# Nanobody substitutions against a bacterial HPr domain-containing protein

Target, an HPr domain-containing protein: MKTVTVKLNTIDAVKNFVNIVSKYPFDIDLTSGRYVVDAKSIMGIFSLDLSKPIKVEIHSDNCDDLLKELEPFMEK

Starting nanobody (VHH): EVQLVESGGGLVQPGRSLTLSCAASGSISDSNLMGWYRQAPGKQRELVAAIFEDYTIYADSVKGRFTISRDNAKNSIYLQMNSLRPEDTALYYCARAHRYDLSHYYWGQGTQVTVSS

Predicted complex (target, then binder):
């Protein structure tokens, strides 16, 4: 399992993020505080507090391609 | 600037129905994230329902009873509220997310819904 932090602060960012994660067959969860949603569910994402950084939990050891595509959304 | 005007609120008995309407001052489209929020006295504003493209989401407390819809030709969204309960009593707000800043929403003035015997 790999964990990264992203910022999803625009409608276009959320749409692009969902399109990217939806290409991958493994489970990907988003966590904000105690809330956990499926990263592939756009309305689940819109239900989170997107003013804050969001934790991405990637349930695969083989996710380098995904991590590269997520770089534009990542916070340092 | 976006203006949103809600209507359709009122006093109804438990078990009855109401339809809320929200008219936007400008064009709306499927690419807009819009929704209904409510605030009861002494409580924080909470999401009731939202719509984006063909997707919808509902608060658990209203699933199966409320339905959100959008009519782009009328620049409006609606909330059909069935099987109303006293706990649905609140000021209901229409909201539209700012496209470039999801921490910023445009809000209407609100329409009061009161469910009481």
């Amino acid at each position: 399992m790999k964990t990264v932090t992203v910022k999803l602060n625009t409608i276009d960012a959320v749409k692009n993020f969902v399109n990217i994660v939806s290409k991958y067959p493994f489970d990907i969860d988003l966590t904000s505080g105690r809330y956990v949603v499926d990263a592939k569910s756009i309305m689940g994402i819109f239900s989170l507090d997107l003013s804050k950084p969001i934790k991405v939990e990637i349930h695969s050891d083989n996710c380098d391609d995904l991590l590269k595509e997520l770089e534009p959304f990542m916070e340092k | 600037e976006v203006q949103l005007v809600e209507s359709g609120g009122g006093l109804v008995q438990p078990g009855r129905s109401l339809t809320l309407s929200c008219a936007a001052s400008g064009s709306i489209s499927d690419s807009n994230l819009m929704g209904w929020y409510r605030q009861a006295p002494g409580k924080q504003r909470e999401l009731v329902a939202a719509i984006f493209e063909d997707y919808t989401i509902y608060a658990d407390s209203v699933k199966g009873r409320f339905t959100i819809s959008r009519d782009n030709a009328k620049n409006s969204i609606y909330l059909q509220m069935n099987s109303l309960r006293p706990e649905d009593t609140a000021l209901y707000y229409c909201a539209r997310a700012h496209r470039y800043d999801l921490s910023h929403y445009y809000w209407g003035q609100g329409t009061q819904v009161t469910v009481s015997s």

The target site combines helical residues Ile11, Val14, Lys15, Ile42, Met43 and Phe46 with loop residues Leu8, Asn9, Thr10, Leu50 and Ser51. It is largely hydrophobic, and all three of the nanobody's CDR loops touch it. Numbering is sequential along each chain and follows no antibody scheme.

All structures and binding outcomes here come from computation, and none has been measured. Each mutant is built from and compared with the working design, the best sequence so far.

## Glu53 to Arg and Arg99 to His

Changing Glu53 to Arg and Arg99 to His is predicted to weaken binding. The original residues form salt bridges with target Lys15 and Asp12, respectively. The mutant cannot be placed reliably; repulsion between Arg53 and target Lys15 is plausible, but either substitution could be responsible.

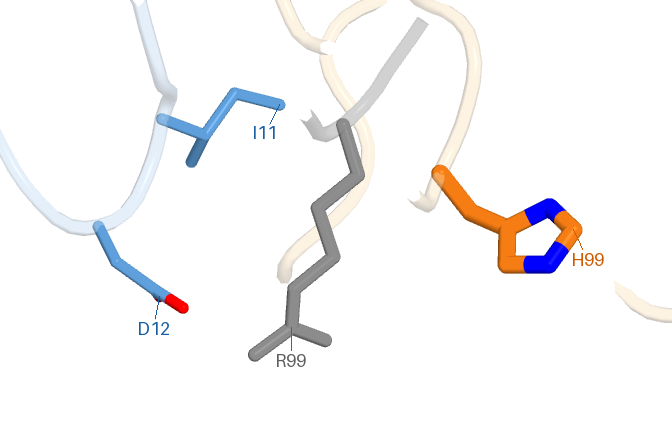
Arg99 to His, overlaid on the earlier pose, with the old side chain gray, the new orange, and target Ile11 and Asp12 blue. Only one of the repeated predictions is pictured each time, with dashes for its possible hydrogen bonds; some don't hold up in repeat predictions, and the text doesn't count them.

## Ile57 to Thr

Ile57 to Thr is expected to enhance affinity and enters the working design. Both side chains rest against target Met43 from CDR2. Threonine keeps isoleucine's branching while being smaller and more polar, but the unchanged contact does not explain the gain.

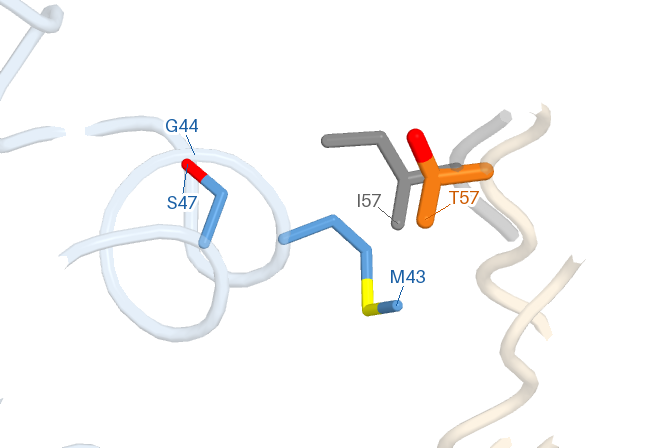
Ile57 to Thr beside target Met43, Gly44 and Ser47.

## Leu33 to Val and Tyr55 to Phe

Much weaker binding is predicted for Leu33 to Val with Tyr55 to Phe. Leu33 in CDR1 normally meets target Phe46, while Tyr55 in CDR2 covers target Ile42 and Met43. No dependable binding geometry emerges, so the idea that the shorter valine cannot reach its partner remains an inference.

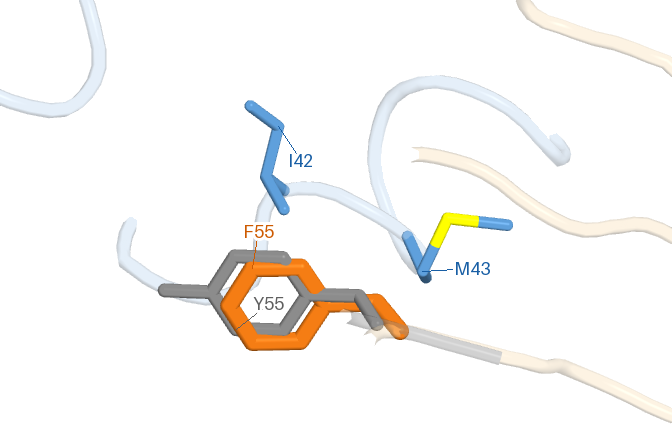
Tyr55 to Phe beside target Ile42 and Met43.

## Tyr55 to Asp and Asp101 to Ser

Together, Tyr55 to Asp and Asp101 to Ser are expected to reduce affinity sharply. Aspartate puts a charge where a ring lay against target Ile42 and Met43, while Asp101 in CDR3 only grazes target Asn9. Lost hydrophobic cover is a possible cause, though the mutant's placement is uncertain.

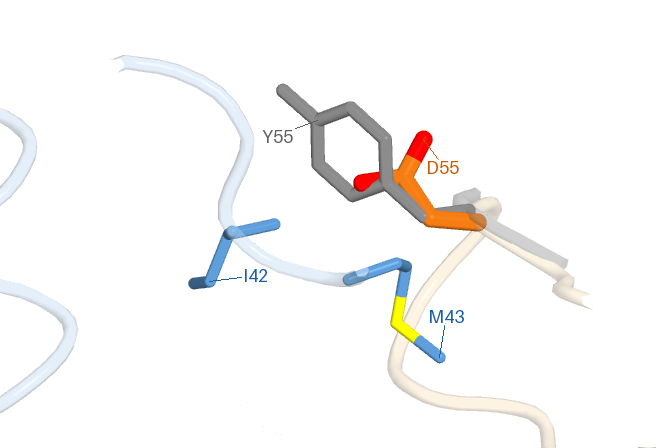
Tyr55 to Asp near target Ile42 and Met43.

## Phe52 to Trp

Phe52 to Trp alone is predicted to weaken binding greatly. This CDR2 phenylalanine nestles among target Ile11, Lys15, Ile42, Met43 and Phe46. Tryptophan yields no trustworthy complex, suggesting a closely fitted space that cannot take the larger ring system.

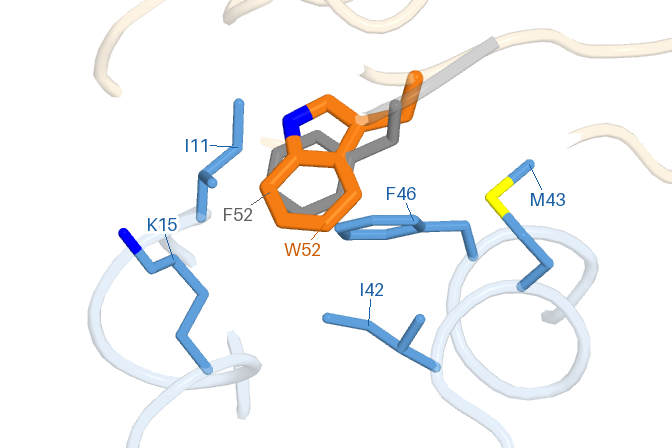
Phe52 to Trp among target Ile11, Lys15, Ile42, Met43 and Phe46.

## Leu102 to His

A large drop in affinity is expected from Leu102 to His. Leu102 in CDR3 contacts target Asn9, Thr10, Ile11, Phe46 and Leu50, and its backbone hydrogen-bonds to that of Asn9. The mutant's contacts are unresolved, but a polar ring probably suits these mostly greasy surroundings poorly.

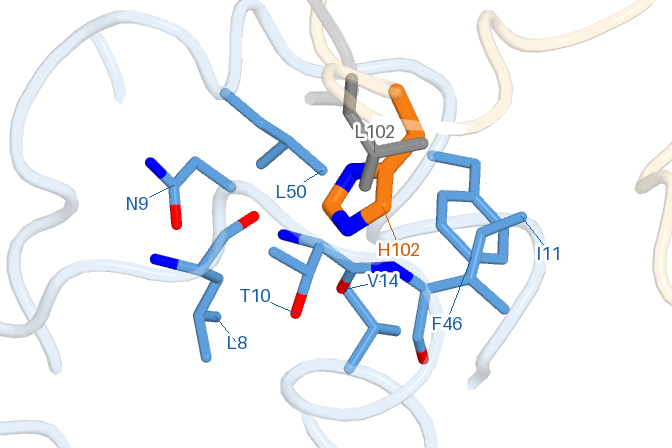
Leu102 to His among target Asn9, Ile11, Phe46 and Leu50.

## Ser103 to Arg

With Ser103 to Arg, binding is predicted to weaken severely. The small CDR3 serine sits against target Ser51, and the mutant has no well-defined fit. There may be too little room for a long, charged side chain.

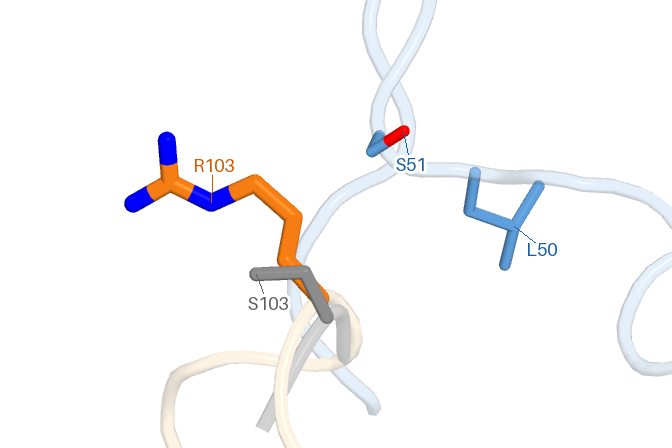
Ser103 to Arg beside target Leu50 and Ser51.

## Thr57 to Ile and His98 to Tyr

Reverting Thr57 to Ile while changing His98 to Tyr is expected to reduce affinity. Position 57 still touches target Met43, and neither residue at 98 engages the target consistently. This agrees with the earlier preference for threonine, although Tyr98 may contribute.

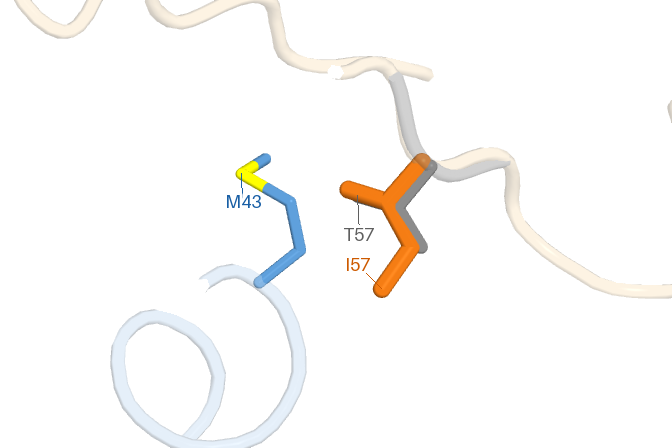
Thr57 to Ile beside target Met43.

## Tyr100 to Ile and Leu102 to Ile

Tyr100 to Ile plus Leu102 to Ile is predicted to weaken binding. Position 100 still brushes target Asn9 and Thr10, and Ile102 keeps leucine's backbone hydrogen bond and packing partners. The contacts leave the loss unexplained, though isoleucine's different branching could matter.

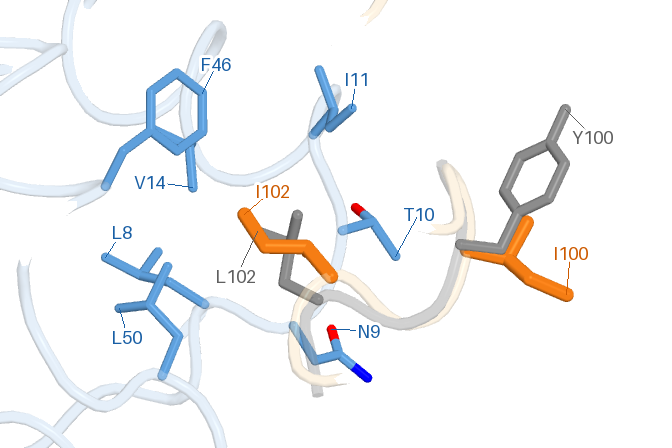
Leu102 to Ile and Tyr100 to Ile near target Asn9, Thr10, Ile11 and Phe46.

## Phe52 to Tyr and Tyr55 to Glu

Lower affinity is expected when Phe52 to Tyr accompanies Tyr55 to Glu. Both positions keep their partners, including target Ile42 and Met43. Bringing a hydroxyl and a carboxylate against nonpolar residues may cost them favorable contact with water, but the two effects cannot be separated.

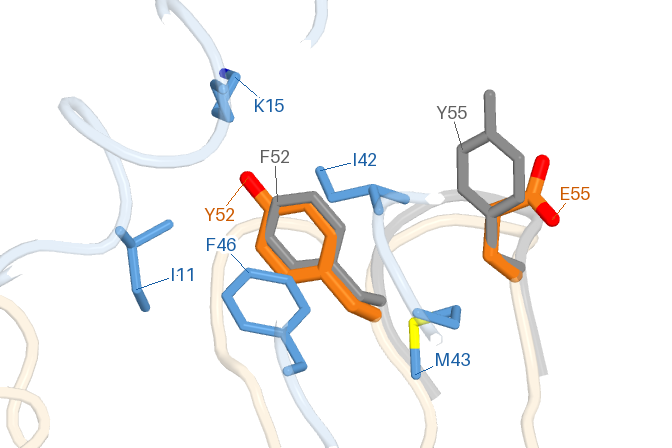
Phe52 to Tyr and Tyr55 to Glu near target Ile11, Ile42, Met43 and Phe46.

## Phe52 to Leu and Tyr100 to Met

Combining Phe52 to Leu with Tyr100 to Met is predicted to weaken binding markedly, and no convincing complex results. Phe52 is closely surrounded by target side chains whereas Tyr100 is peripheral, so losing the flat ring at 52 is the likelier, though unproven, cause.

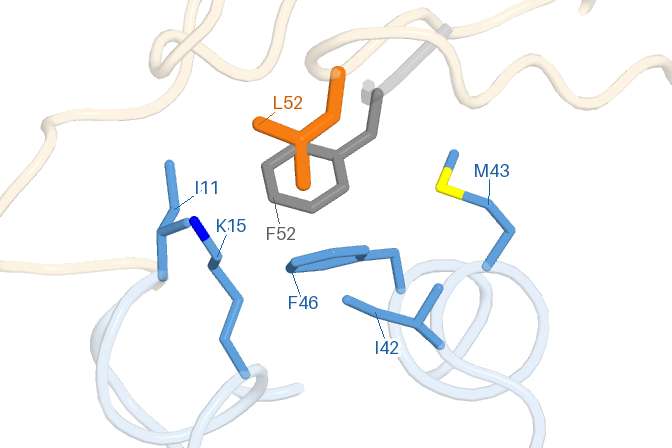
Phe52 to Leu among target Ile11, Lys15, Ile42, Met43 and Phe46.

## Arg99 to Glu and Tyr100 to Gln

Arg99 to Glu with Tyr100 to Gln is predicted to strengthen binding, and both are carried forward. Glu99 retains the packing and backbone hydrogen bond with target Ile11 but loses the salt bridge to target Asp12. Gln100, like tyrosine, only skims target Asn9 and Thr10.

Nearby, the nanobody's Leu102 gains a further backbone hydrogen bond to target Asn9. A small adjustment of CDR3 may outweigh the lost charge pair, although neither substitution can be credited alone.

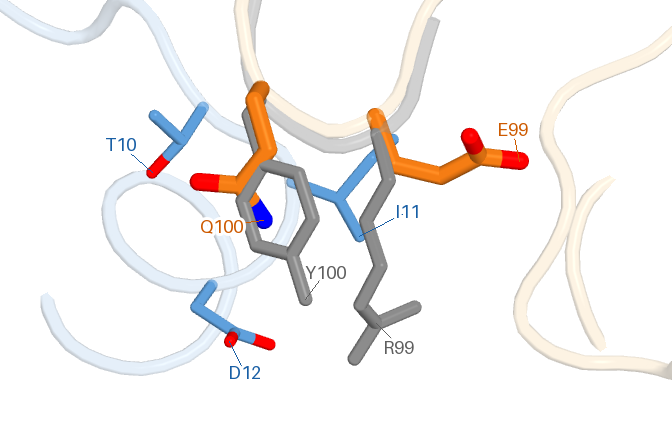
Arg99 to Glu and Tyr100 to Gln beside target Thr10, Ile11 and Asp12.

## Phe52 to Ile and Glu53 to Asp

Affinity is expected to fall steeply with Phe52 to Ile and Glu53 to Asp. Asp53 preserves the salt bridge to target Lys15, but Ile52 no longer reaches target Lys15 or Ile42. The nanobody's Asp101 and Leu102 also each lose a hydrogen bond to target Asn9, suggesting that a poorer CDR2 fit disturbs CDR3.

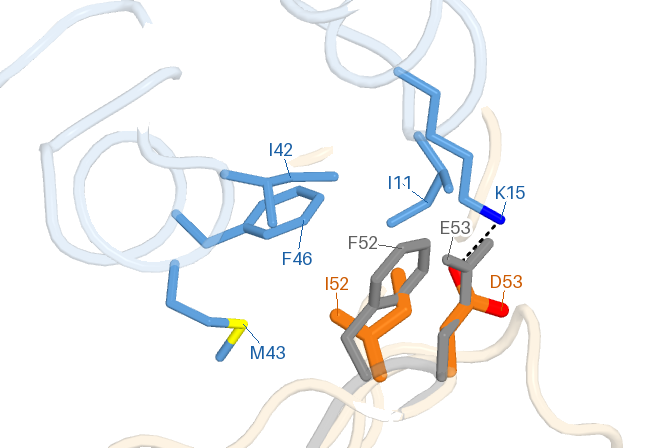
Phe52 to Ile and Glu53 to Asp near target Ile11, Lys15, Ile42 and Phe46.

## Tyr55 to Glu and Leu102 to Phe

Pairing Tyr55 to Glu with Leu102 to Phe is predicted to weaken binding greatly. Glu55 keeps target Met43 but loses Ile42. Phe102 retains leucine's contacts, yet neighboring Ser103 parts from target Ser51, perhaps because the bulkier ring shifts the loop.

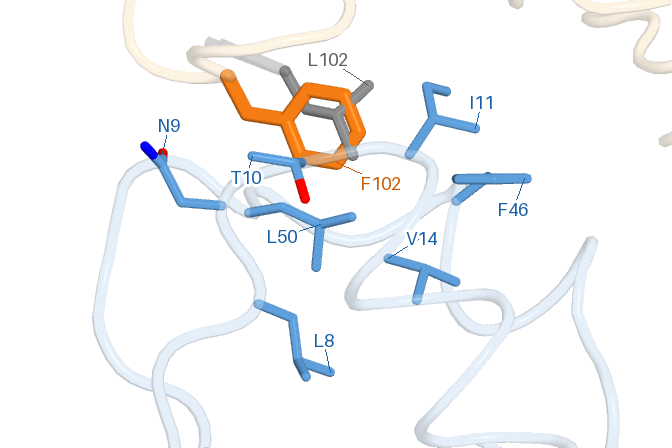
Leu102 to Phe among target Asn9, Ile11, Phe46 and Leu50.

## Leu33 to Ile

Leu33 to Ile is expected to reduce affinity sharply. Leucine lies against target Phe46, whereas its isomer leaves the nanobody without a reliable placement. As with the earlier valine, branching close to the backbone may be a poor shape here.

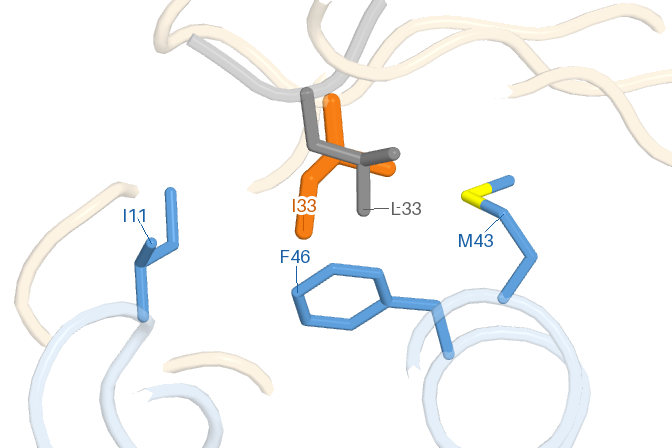
Leu33 to Ile near target Ile11, Met43 and Phe46.

## Tyr55 to Phe

On its own, Tyr55 to Phe leaves predicted affinity essentially unchanged, and the working design keeps tyrosine. The ring still covers target Ile42 and Met43, although the nanobody's Asp101 and Leu102 each lose a hydrogen bond to target Asn9. The hydroxyl appears dispensable, which points to Leu33 to Val as the main liability in the earlier pairing.

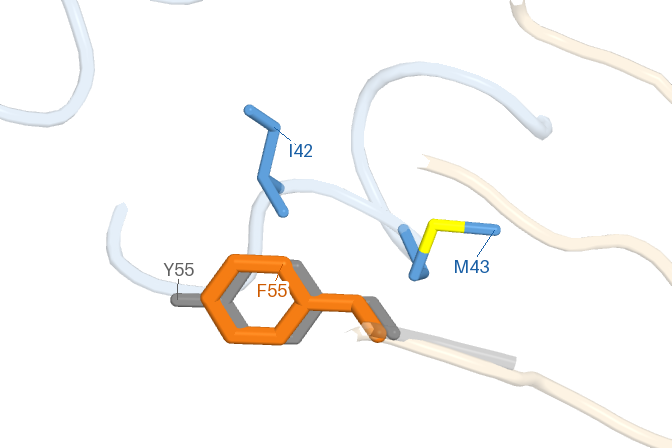
Tyr55 to Phe against target Ile42 and Met43.

## Ser31 to Asp and Asp54 to Gly

Ser31 to Asp with Asp54 to Gly is expected to enhance affinity, and both join the working design. In CDR1, Ser31 makes only glancing contact with target Ile11 and Lys15, whereas Asp31 forms a salt bridge with that lysine. This plausibly explains the gain, though Gly54, with no lasting target contact before or after, could help CDR2 turn.

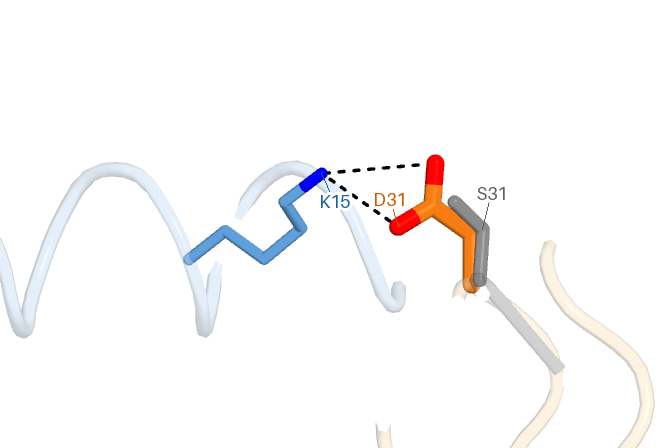
Ser31 to Asp beside target Lys15.

## Leu33 to Ile and Leu102 to Phe

Far weaker binding is predicted for Leu33 to Ile with Leu102 to Phe. Both leucines contact target Phe46, and the mutant cannot be positioned with confidence. Ile33 was already damaging alone, so this says little about Phe102.

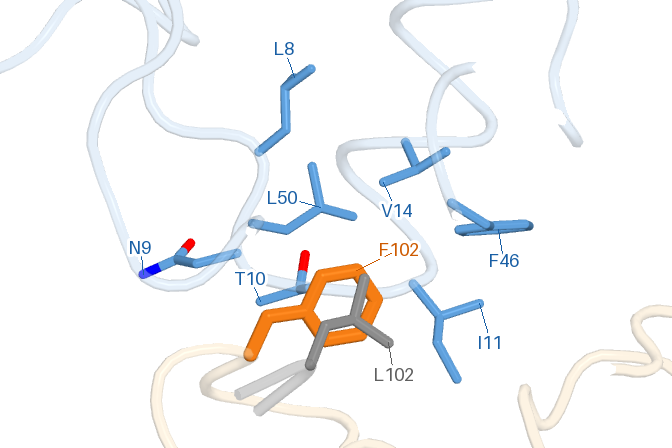
Leu102 to Phe near target Asn9, Ile11, Phe46 and Leu50.

## Leu102 to Gln

Leu102 to Gln is expected to reduce affinity greatly. Leucine's packing against target Ile11, Phe46 and Leu50 gives way to an uncertain arrangement. As with histidine, a polar group seems a poor replacement for a fitted hydrocarbon side chain.

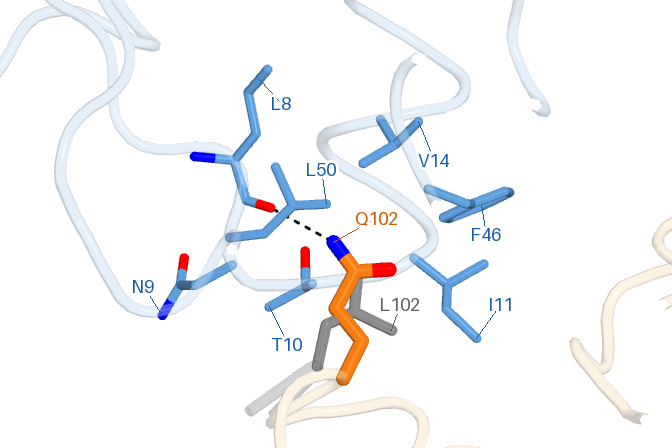
Leu102 to Gln among target Asn9, Ile11, Phe46 and Leu50.

## The final design

Best design overall: EVQLVESGGGLVQPGRSLTLSCAASGSISDDNLMGWYRQAPGKQRELVAAIFEGYTTYADSVKGRFTISRDNAKNSIYLQMNSLRPEDTALYYCARAHEQDLSHYYWGQGTQVTVSS

It carries Ser31 to Asp, Asp54 to Gly, Ile57 to Thr, Arg99 to Glu and Tyr100 to Gln. It is predicted to bind far more strongly than the starting nanobody, with moderate confidence in the modelled interface.

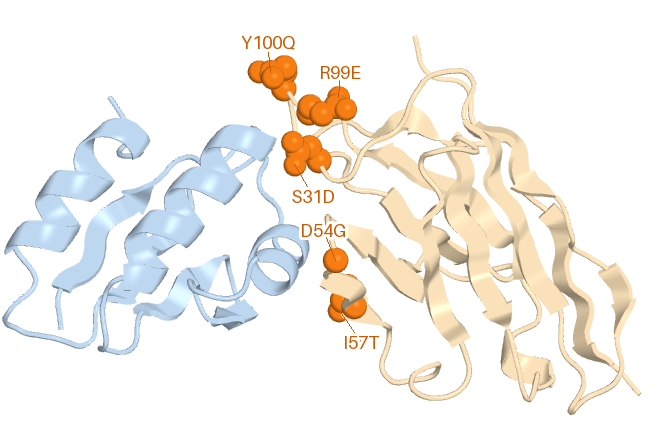
The final complex, with the target pale blue, the nanobody pale orange and substituted side chains as orange spheres.

## What this target wants from a binder

The predictions favor a closely fitted hydrophobic core of nanobody Leu33, Phe52 and Leu102 around target Phe46. An aromatic ring at 55, either Tyr or Phe, suits target Ile42 and Met43, and Thr is preferred to Ile at 57.

Around that core, the favored design offers acidic Asp31 and Glu53 to target Lys15, with Gly at 54. Its CDR3 carries Glu99 and Gln100 and hydrogen-bonds to target Asn9 and Ile11, largely through the backbone. A salt bridge to target Asp12 appears unnecessary.

The predictions argue against Ile or Val at 33, Trp at 52, polar residues at 102 and Arg in place of the small Ser103. Other replacements at 52 and 102, acids at 55 and Arg at 53 also fare poorly, though only paired substitutions support those cautions. In the core, side-chain shape appears to matter as well as hydrophobicity.